A minibinder against a glutaredoxin family protein

The target is a glutaredoxin family protein from Actinomycetota, or possibly one domain of it.

Target sequence: MSHRCGDRRRPAAFGNGQSEQGSPAPVSRGDVALSARVILIGKPGCHLCDVAREVVETVCAQTDNEWIELSLNDDPRLAARYADQVPVVLVDGAVHDVFRVNPQRLRAALA

Starting binder sequence: SIVEEIMRRLEEILRSGNPEAFRSLFEKMGVDPAEFERLYREGPEALREYVEELAREFSEEQLRAFLRFLKRALEAMRNQ

Predicted starting complex, target first:
Amino acid sequence: MSHRCGDRRRPAAFGNGQSEQGSPAPVSRGDVALSARVILIGKPGCHLCDVAREVVETVCAQTDNEWIELSLNDDPRLAARYADQVPVVLVDGAVHDVFRVNPQRLRAALA
Amino acid sequence: SIVEEIMRRLEEILRSGNPEAFRSLFEKMGVDPAEFERLYREGPEALREYVEELAREFSEEQLRAFLRFLKRALEAMRNQ
């Protein structure tokens, strides 16, 4: 029972990105979007999106990468572009996976 | 049926003789390289098994979205 078991450097948070060297306290969506390498685009009531979220969450935690989620319901430009493909995972601004997310492929892209 | 419509579009992509287009489609759907090679090499029988697996997992709305996605991919290939 070592009191040093917590020294694994694991990130404590997942989902949206944590604080970085970027912008301070102000909530700026532009700053968060620029710092997150991975974007999940989905919609409410979407089982495949729920599955994709679990994969993205796990892989980004394992690779120490920030990610954000956007919804078609919140932005008509997203709906116009991605409605027939959700869930969509973007990596570094490019479409990486659609409909299903392969954890090994995503991990490799983030390496 | 929706499965048969999806099969027709996938077979059309396969018959195009452009393995890069076929690979790009399946890579974006998260298909492992080994499974892609099997789907490409074995053709319609393997594709049907794959589509039937999708039909068990996707909702009807998602299958129709996938069909629209395939049709757009085919249109883009013809316009290239």
């Amino acid at each position: 029972m070592s009191h040093r078991c917590g020294d694994r450097r694991r990130p404590a948070a997942f989902g949206n990105g944590q604080s970085e060297q970027g912008s301070p306290a102000p909530v700026s969506r532009g700053d968060v979007a620029l710092s997150a390498r991975v974007i999940l685009i989905g919609k409410p009531g979407c089982h495949l999106c729920d599955v994709a979220r679990e994969v993205v969450e796990t892989v980004c935690a394992q690779t120490d990468n920030e990610w954000i989620e956007l919804s078609l319901n919140d932005d008509p430009r997203l709906a116009a572009r991605y409605a027939d493909q959700v869930p969509v995972v973007l990596v570094d601004g490019a479409v990486h996976d659609v409909f299903r997310v392969n954890p090994q492929r995503l991990r490799a892209a983030l390496a | 049926s929706i499965v048969e419509e999806i099969m027709r579009r996938l077979e059309e992509i396969l018959r195009s003789g452009n393995p890069e287009a076929f690979r790009s489609l399946f890579e974006k759907m998260g298909v492992d390289p080994a499974e892609f090679e099997r789907l490409y090499r074995e053709g319609p029988e393997a594709l049907r098994e794959y589509v039937e697996e999708l039909a068990r997992e996707f909702s009807e709305e998602q299958l129709r979205a996938f069909l629209r996605f395939l049709k757009r991919a085919l249109e883009a290939m013809r316009n290239q």

All structures and binding effects described here are computed, not measured.

F66M versus the starting design, which is the current lead: a large predicted advantage to the lead. Binder Phe66, in helix 5, packs against target Phe99, whereas the methionine variant cannot be placed reliably. A flexible chain may be a poor replacement for the ring in these surroundings.

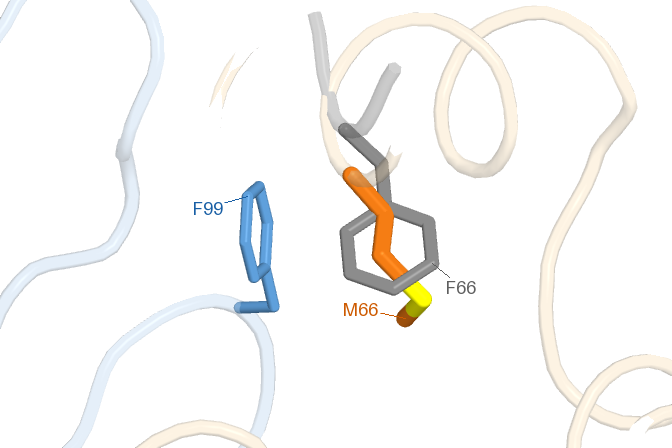
F66M beside target Phe99; in the close-ups, old side chains are gray, new ones orange and target residues blue. These views use one predicted model apiece and draw its polar contacts as dashes; the text goes by what most predictions agree on, which may be fewer bonds.

Were the binder to take on V31A, E57Y and F66L, the predicted result would be a large loss of binding. Its loop residue Val31 has no steady contact, but Glu57 in helix 4 forms a salt bridge with target Arg100. The variant gives up both that charge and the ring at 66, and either could explain its uncertain pose.

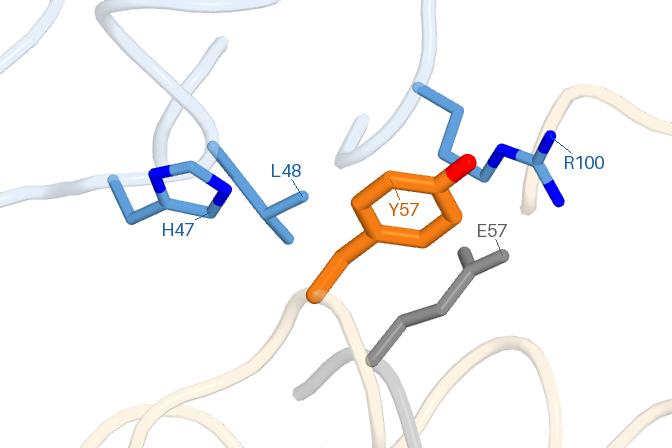
E57Y with target His47, Leu48 and Arg100.

The modelled effect of F69A on target engagement is a steep reduction. Binder Phe69, in helix 5, lies against target Gln85, Val98 and Phe99. A methyl group probably leaves most of that surface uncovered, and no convincing complex emerges.

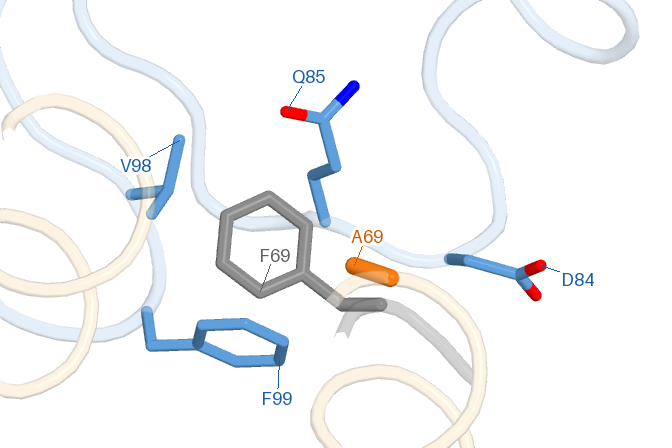
F69A, laid onto the lead's pose, with target Asp84, Gln85, Val98 and Phe99.

If the binder is given E53A, E57D and E61D, it is expected to bind far worse. Its Glu53 and Glu57 pair with target Arg100, and its Glu61 with target Lys43. Alanine removes a charge and each aspartate shortens the reach of another, so all three salt bridges are at risk in this variant, which finds no settled position.

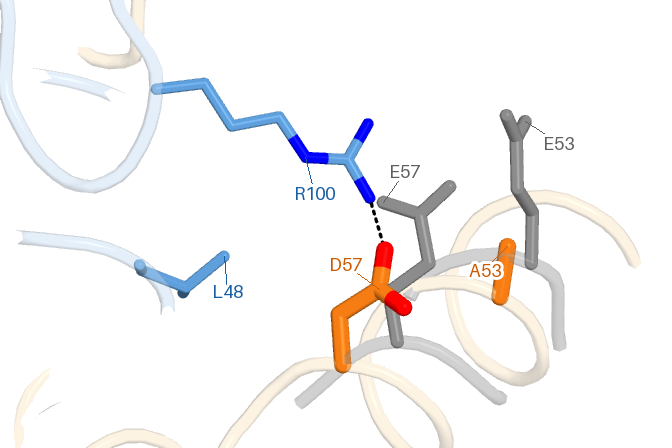
E57D and E53A with target Leu48 and Arg100.

L54M, F69W and R72V versus the current lead: the prediction strongly favors the lead. Binder Leu54 only grazes target Arg100, while binder Arg72 forms a salt bridge with target Asp84. Valine cannot keep that bridge and tryptophan may crowd the site at 69, but the loss of a dependable pose cannot be assigned to one substitution.

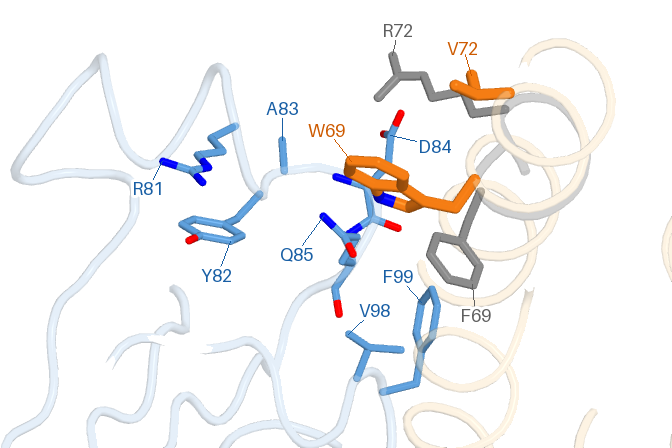
F69W and R72V, laid onto the lead's pose, with target Arg81 through Gln85, Val98 and Phe99.

Were the binder to take on K28R, predicted binding would hardly change. This helix 2 residue hydrogen-bonds to target Val98 backbone to backbone, which arginine does just as lysine does. The substitution is not kept at this stage.

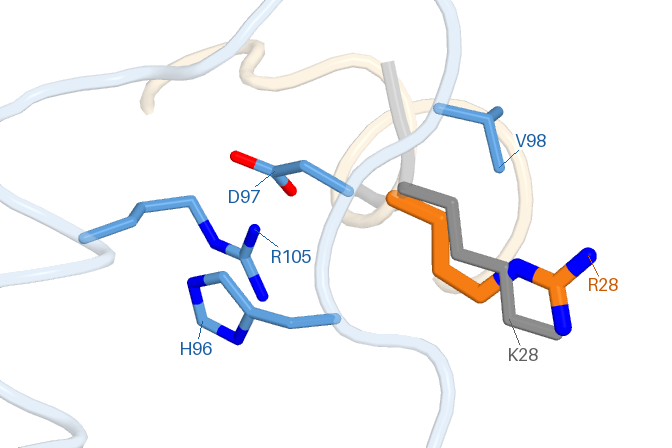
K28R with target His96, Asp97, Val98 and Arg105.

With K28R and Y50D together, computed engagement falls sharply and the binding mode becomes unclear. Since K28R alone is neutral, suspicion falls on Y50D. Binder Tyr50 makes only glancing contact with target Arg100, so the contacts explain little; the ring may instead support the binder's own fold.

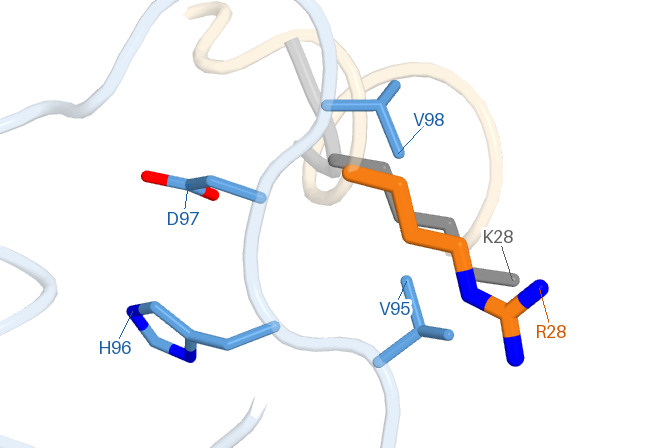
K28R, laid onto the lead's pose, with target Val95 through Val98.

Given G30R, the binder is predicted to bind much worse. Its Gly30, in the loop after helix 2, makes a backbone hydrogen bond to target Asn102, and the arginine variant has no reliable pose. Glycine probably permits a turn, or a close approach, that a long side chain prevents.

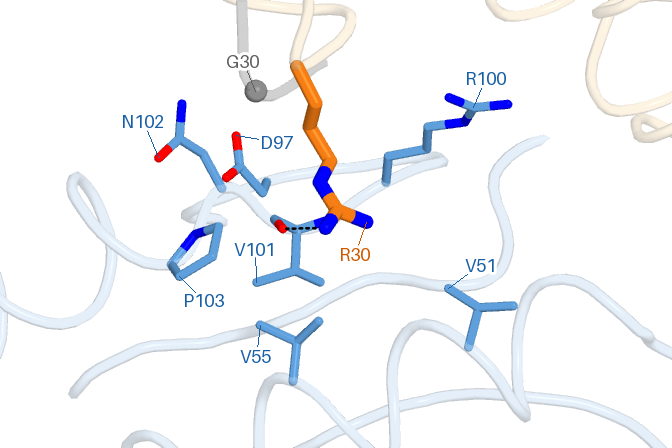
G30R with target Val51, Val55, Asp97 and Arg100 through Pro103.

F69Y versus the current lead: predicted advantage to the variant, which becomes the lead. Tyrosine retains the packing on target Gln85, Val98 and Phe99. Elsewhere, binder Glu27 now packs on target Arg105 and binder Met29 on target Phe99. A ring of similar size with a polar tip may suit this partly polar patch, although no hydrogen bond from the hydroxyl is evident.

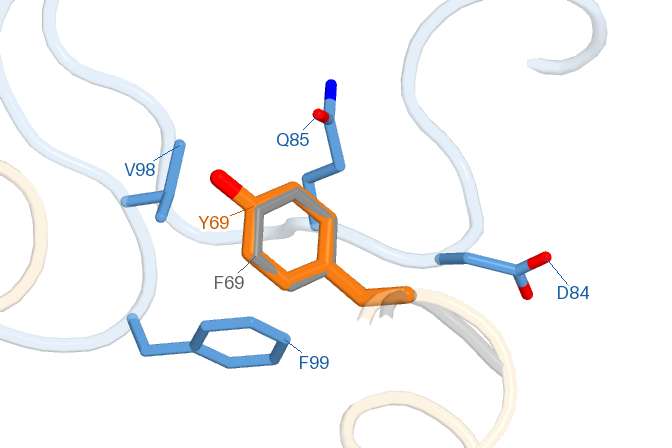
F69Y with target Asp84, Gln85, Val98 and Phe99.

Were the binder to take on A73Q, no real change in binding would be expected. Neither side chain at this helix 5 position makes lasting contact with the target, and the lead keeps its alanine.

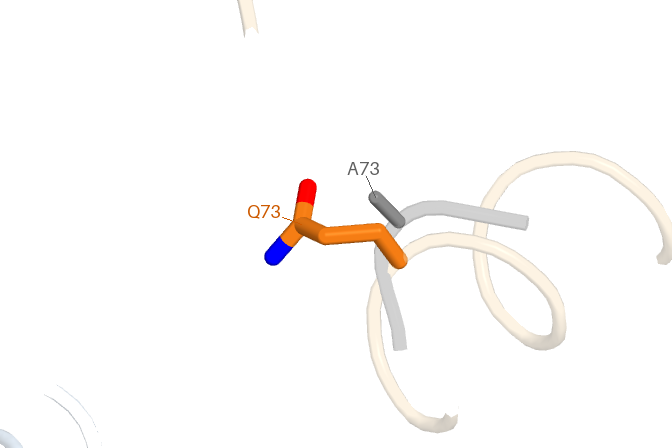
A73Q, with no target residue close enough to draw.

K28R, V31N and F66M together improve modelled engagement, and all three are carried forward. Binder Arg28 keeps the backbone bond to target Val98, and binder Met66 packs on target Phe99. Where the binder's Val31 merely brushed target Asn102, Asn31 hydrogen-bonds to target Arg100. The gain comes despite the loss of a salt bridge from binder Glu27 to target Arg105 and of packing by binder Arg72 on target Asp84.

The new hydrogen bond is a plausible contributor, but V31N is never tested alone. Methionine at 66, so costly in the starting design, is accommodated here, which suggests that its fit depends on other positions such as 31 and 69.

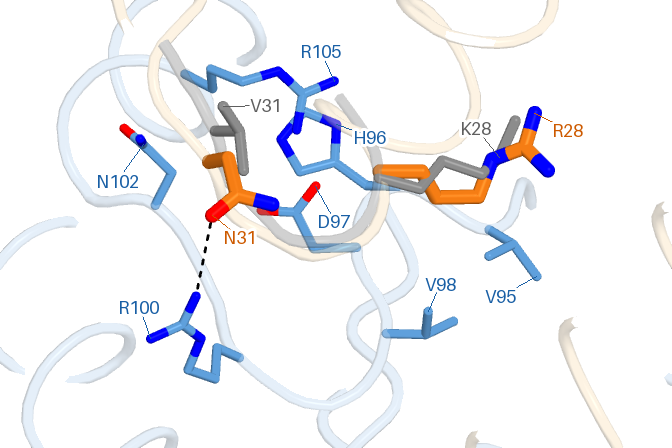
K28R and V31N with target Val95 through Val98, Arg100, Asn102 and Arg105.

If the binder is given D32P, F58R and A65F, it will likely bind far worse, and no clear pose is computed. In the lead, Asp32 hydrogen-bonds to target Asn102, Phe58 packs on target Leu48, Phe99 and Arg100, and Ala65 sits against target Asp84. Proline constrains a loop, arginine brings charge to a largely nonpolar contact, and phenylalanine adds bulk where a methyl fits. Any of these could be responsible.

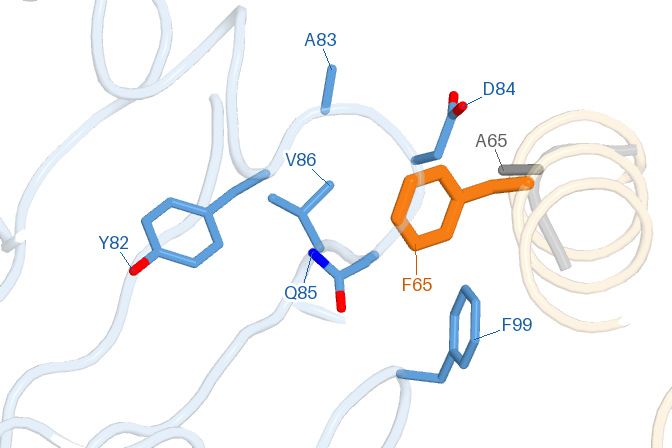
A65F, laid onto the lead's pose, with target Tyr82 through Val86 and Phe99.

N31A and E57A versus the current lead: a wide predicted margin for the lead. Both binder residues engage target Arg100, one by hydrogen bond and the other by salt bridge. Alanine can do neither, and losing both links plausibly explains why the variant docks so uncertainly.

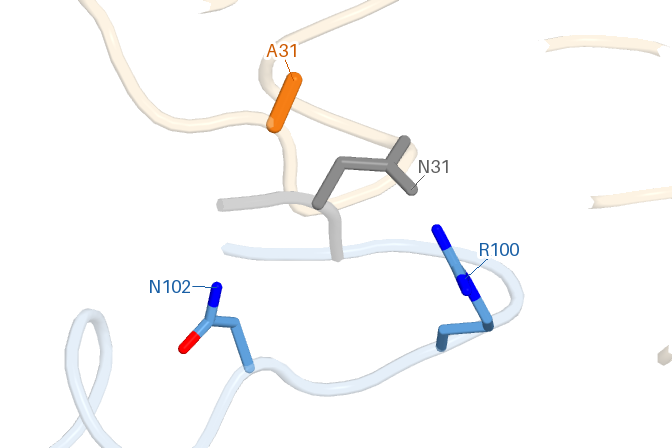
N31A with target Arg100 and Asn102.

Were the binder to take on S24R and L39M, the predicted result would be better binding, and this variant takes over as lead. Neither position, in helices 2 and 3 respectively, touches the target consistently before or after. Binder Arg72 regains its packing on target Asp84, but the contacts do not reveal why, so the effect is presumably indirect.

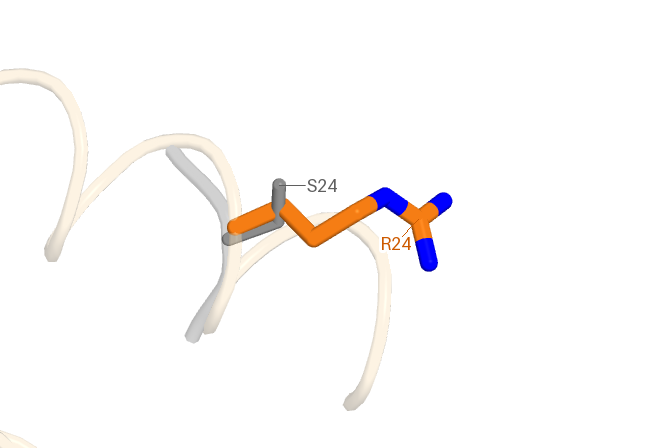
S24R, with no target residue near enough to show.

With E4D and L14M, computed engagement is comparable to that of the current lead. Both are conservative substitutions in binder helix 1, without steady target contacts in either form, and neither is retained.

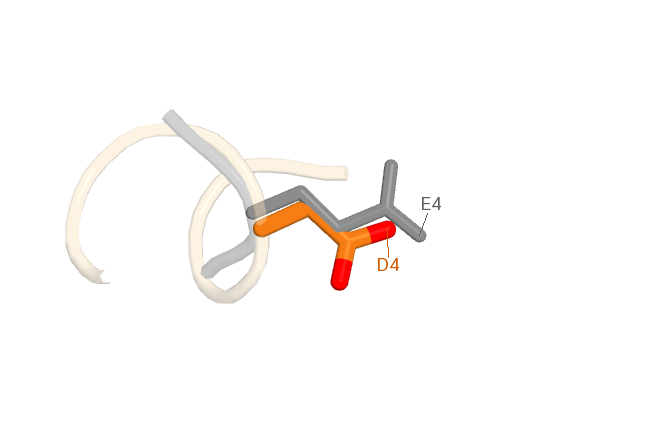
E4D, with no target residue within drawing range.

Given E27D and R28W, the binder is expected to bind much worse. Its Glu27 packs on target Arg105 and bonds to it through the backbone, while its Arg28 lies along target Val95, Asp97 and Val98. Shortening the first or putting a bulky, uncharged ring at the second may unseat helix 2 from this strand, leaving the placement in doubt.

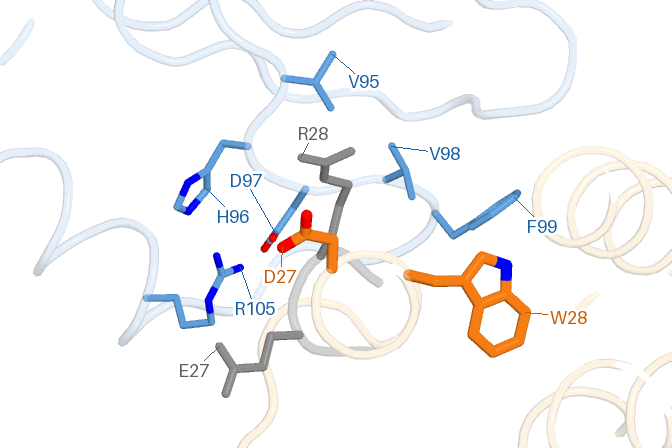
R28W and E27D, laid onto the lead's pose, with target Val95 through Phe99 and Arg105.

E27Y and M66K versus the current lead: the lead is far ahead in predicted binding, and the variant yields no trustworthy complex. Tyrosine removes the binder's negative charge beside target Arg105, and lysine puts a positive one where methionine meets target Phe99. Burying that charge is probably costly, though the two effects are not separated.

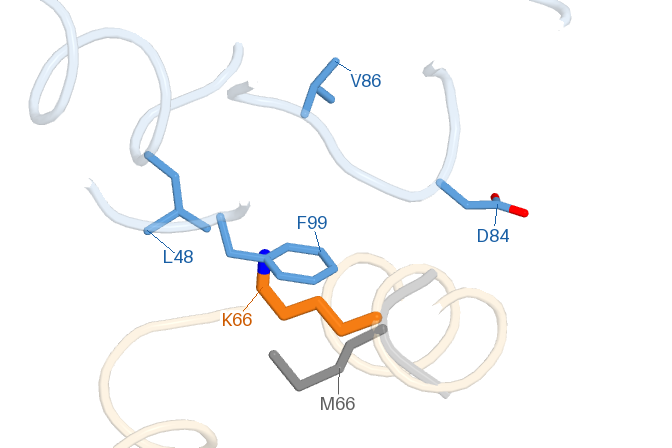
M66K, laid onto the lead's pose, with target Leu48, Asp84, Val86 and Phe99.

The best design overall carries S24R, K28R, V31N, L39M, F66M and F69Y. It is predicted to bind far better than the starting design, with a confidently modelled interface.

Final binder sequence: SIVEEIMRRLEEILRSGNPEAFRRLFERMGNDPAEFERMYREGPEALREYVEELAREFSEEQLRAMLRYLKRALEAMRNQ

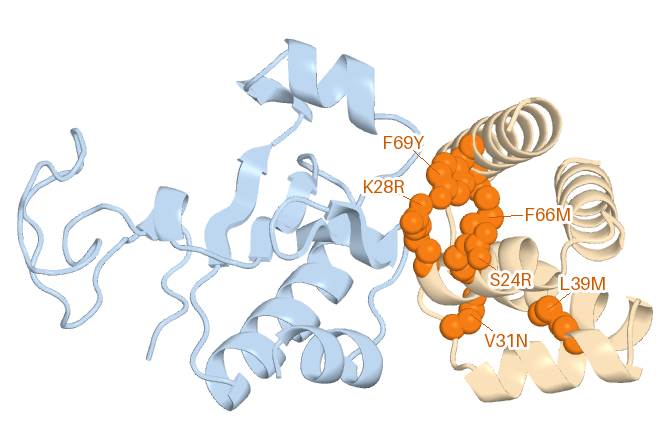
The final complex, with the target pale blue, the binder pale orange and side chains that differ from the start as orange spheres.

For this target, the predictions favor a nonpolar core around its Phe99, Val98 and Leu48, supplied by binder Met29, Phe58, Met66 and Tyr69. Position 69 does best with tyrosine, ahead of phenylalanine and far ahead of alanine. Position 66 takes phenylalanine or, in suitable surroundings, methionine.

Around that core, they favor complementary charges with long reach: binder Glu57 for target Arg100, Glu61 for target Lys43, and Arg68 and Arg72 for target Asp84. Helix 2 and the following loop supply hydrogen bonds, from the backbone at binder positions 27, 28 and 30 to target Arg105, Val98 and Asn102, and from binder Asn31 and Asp32 to target Arg100 and Asn102. Lysine and arginine both serve at 28, while 30 is best left as glycine.

The clearest changes to avoid are arginine at binder position 30 and alanine at 69. With less certainty, because the evidence comes from combined substitutions, the predictions also disfavor shortening or removing the interface glutamates, charge at 58 or 66, bulky rings at 28 or 65, and aspartate in place of Tyr50.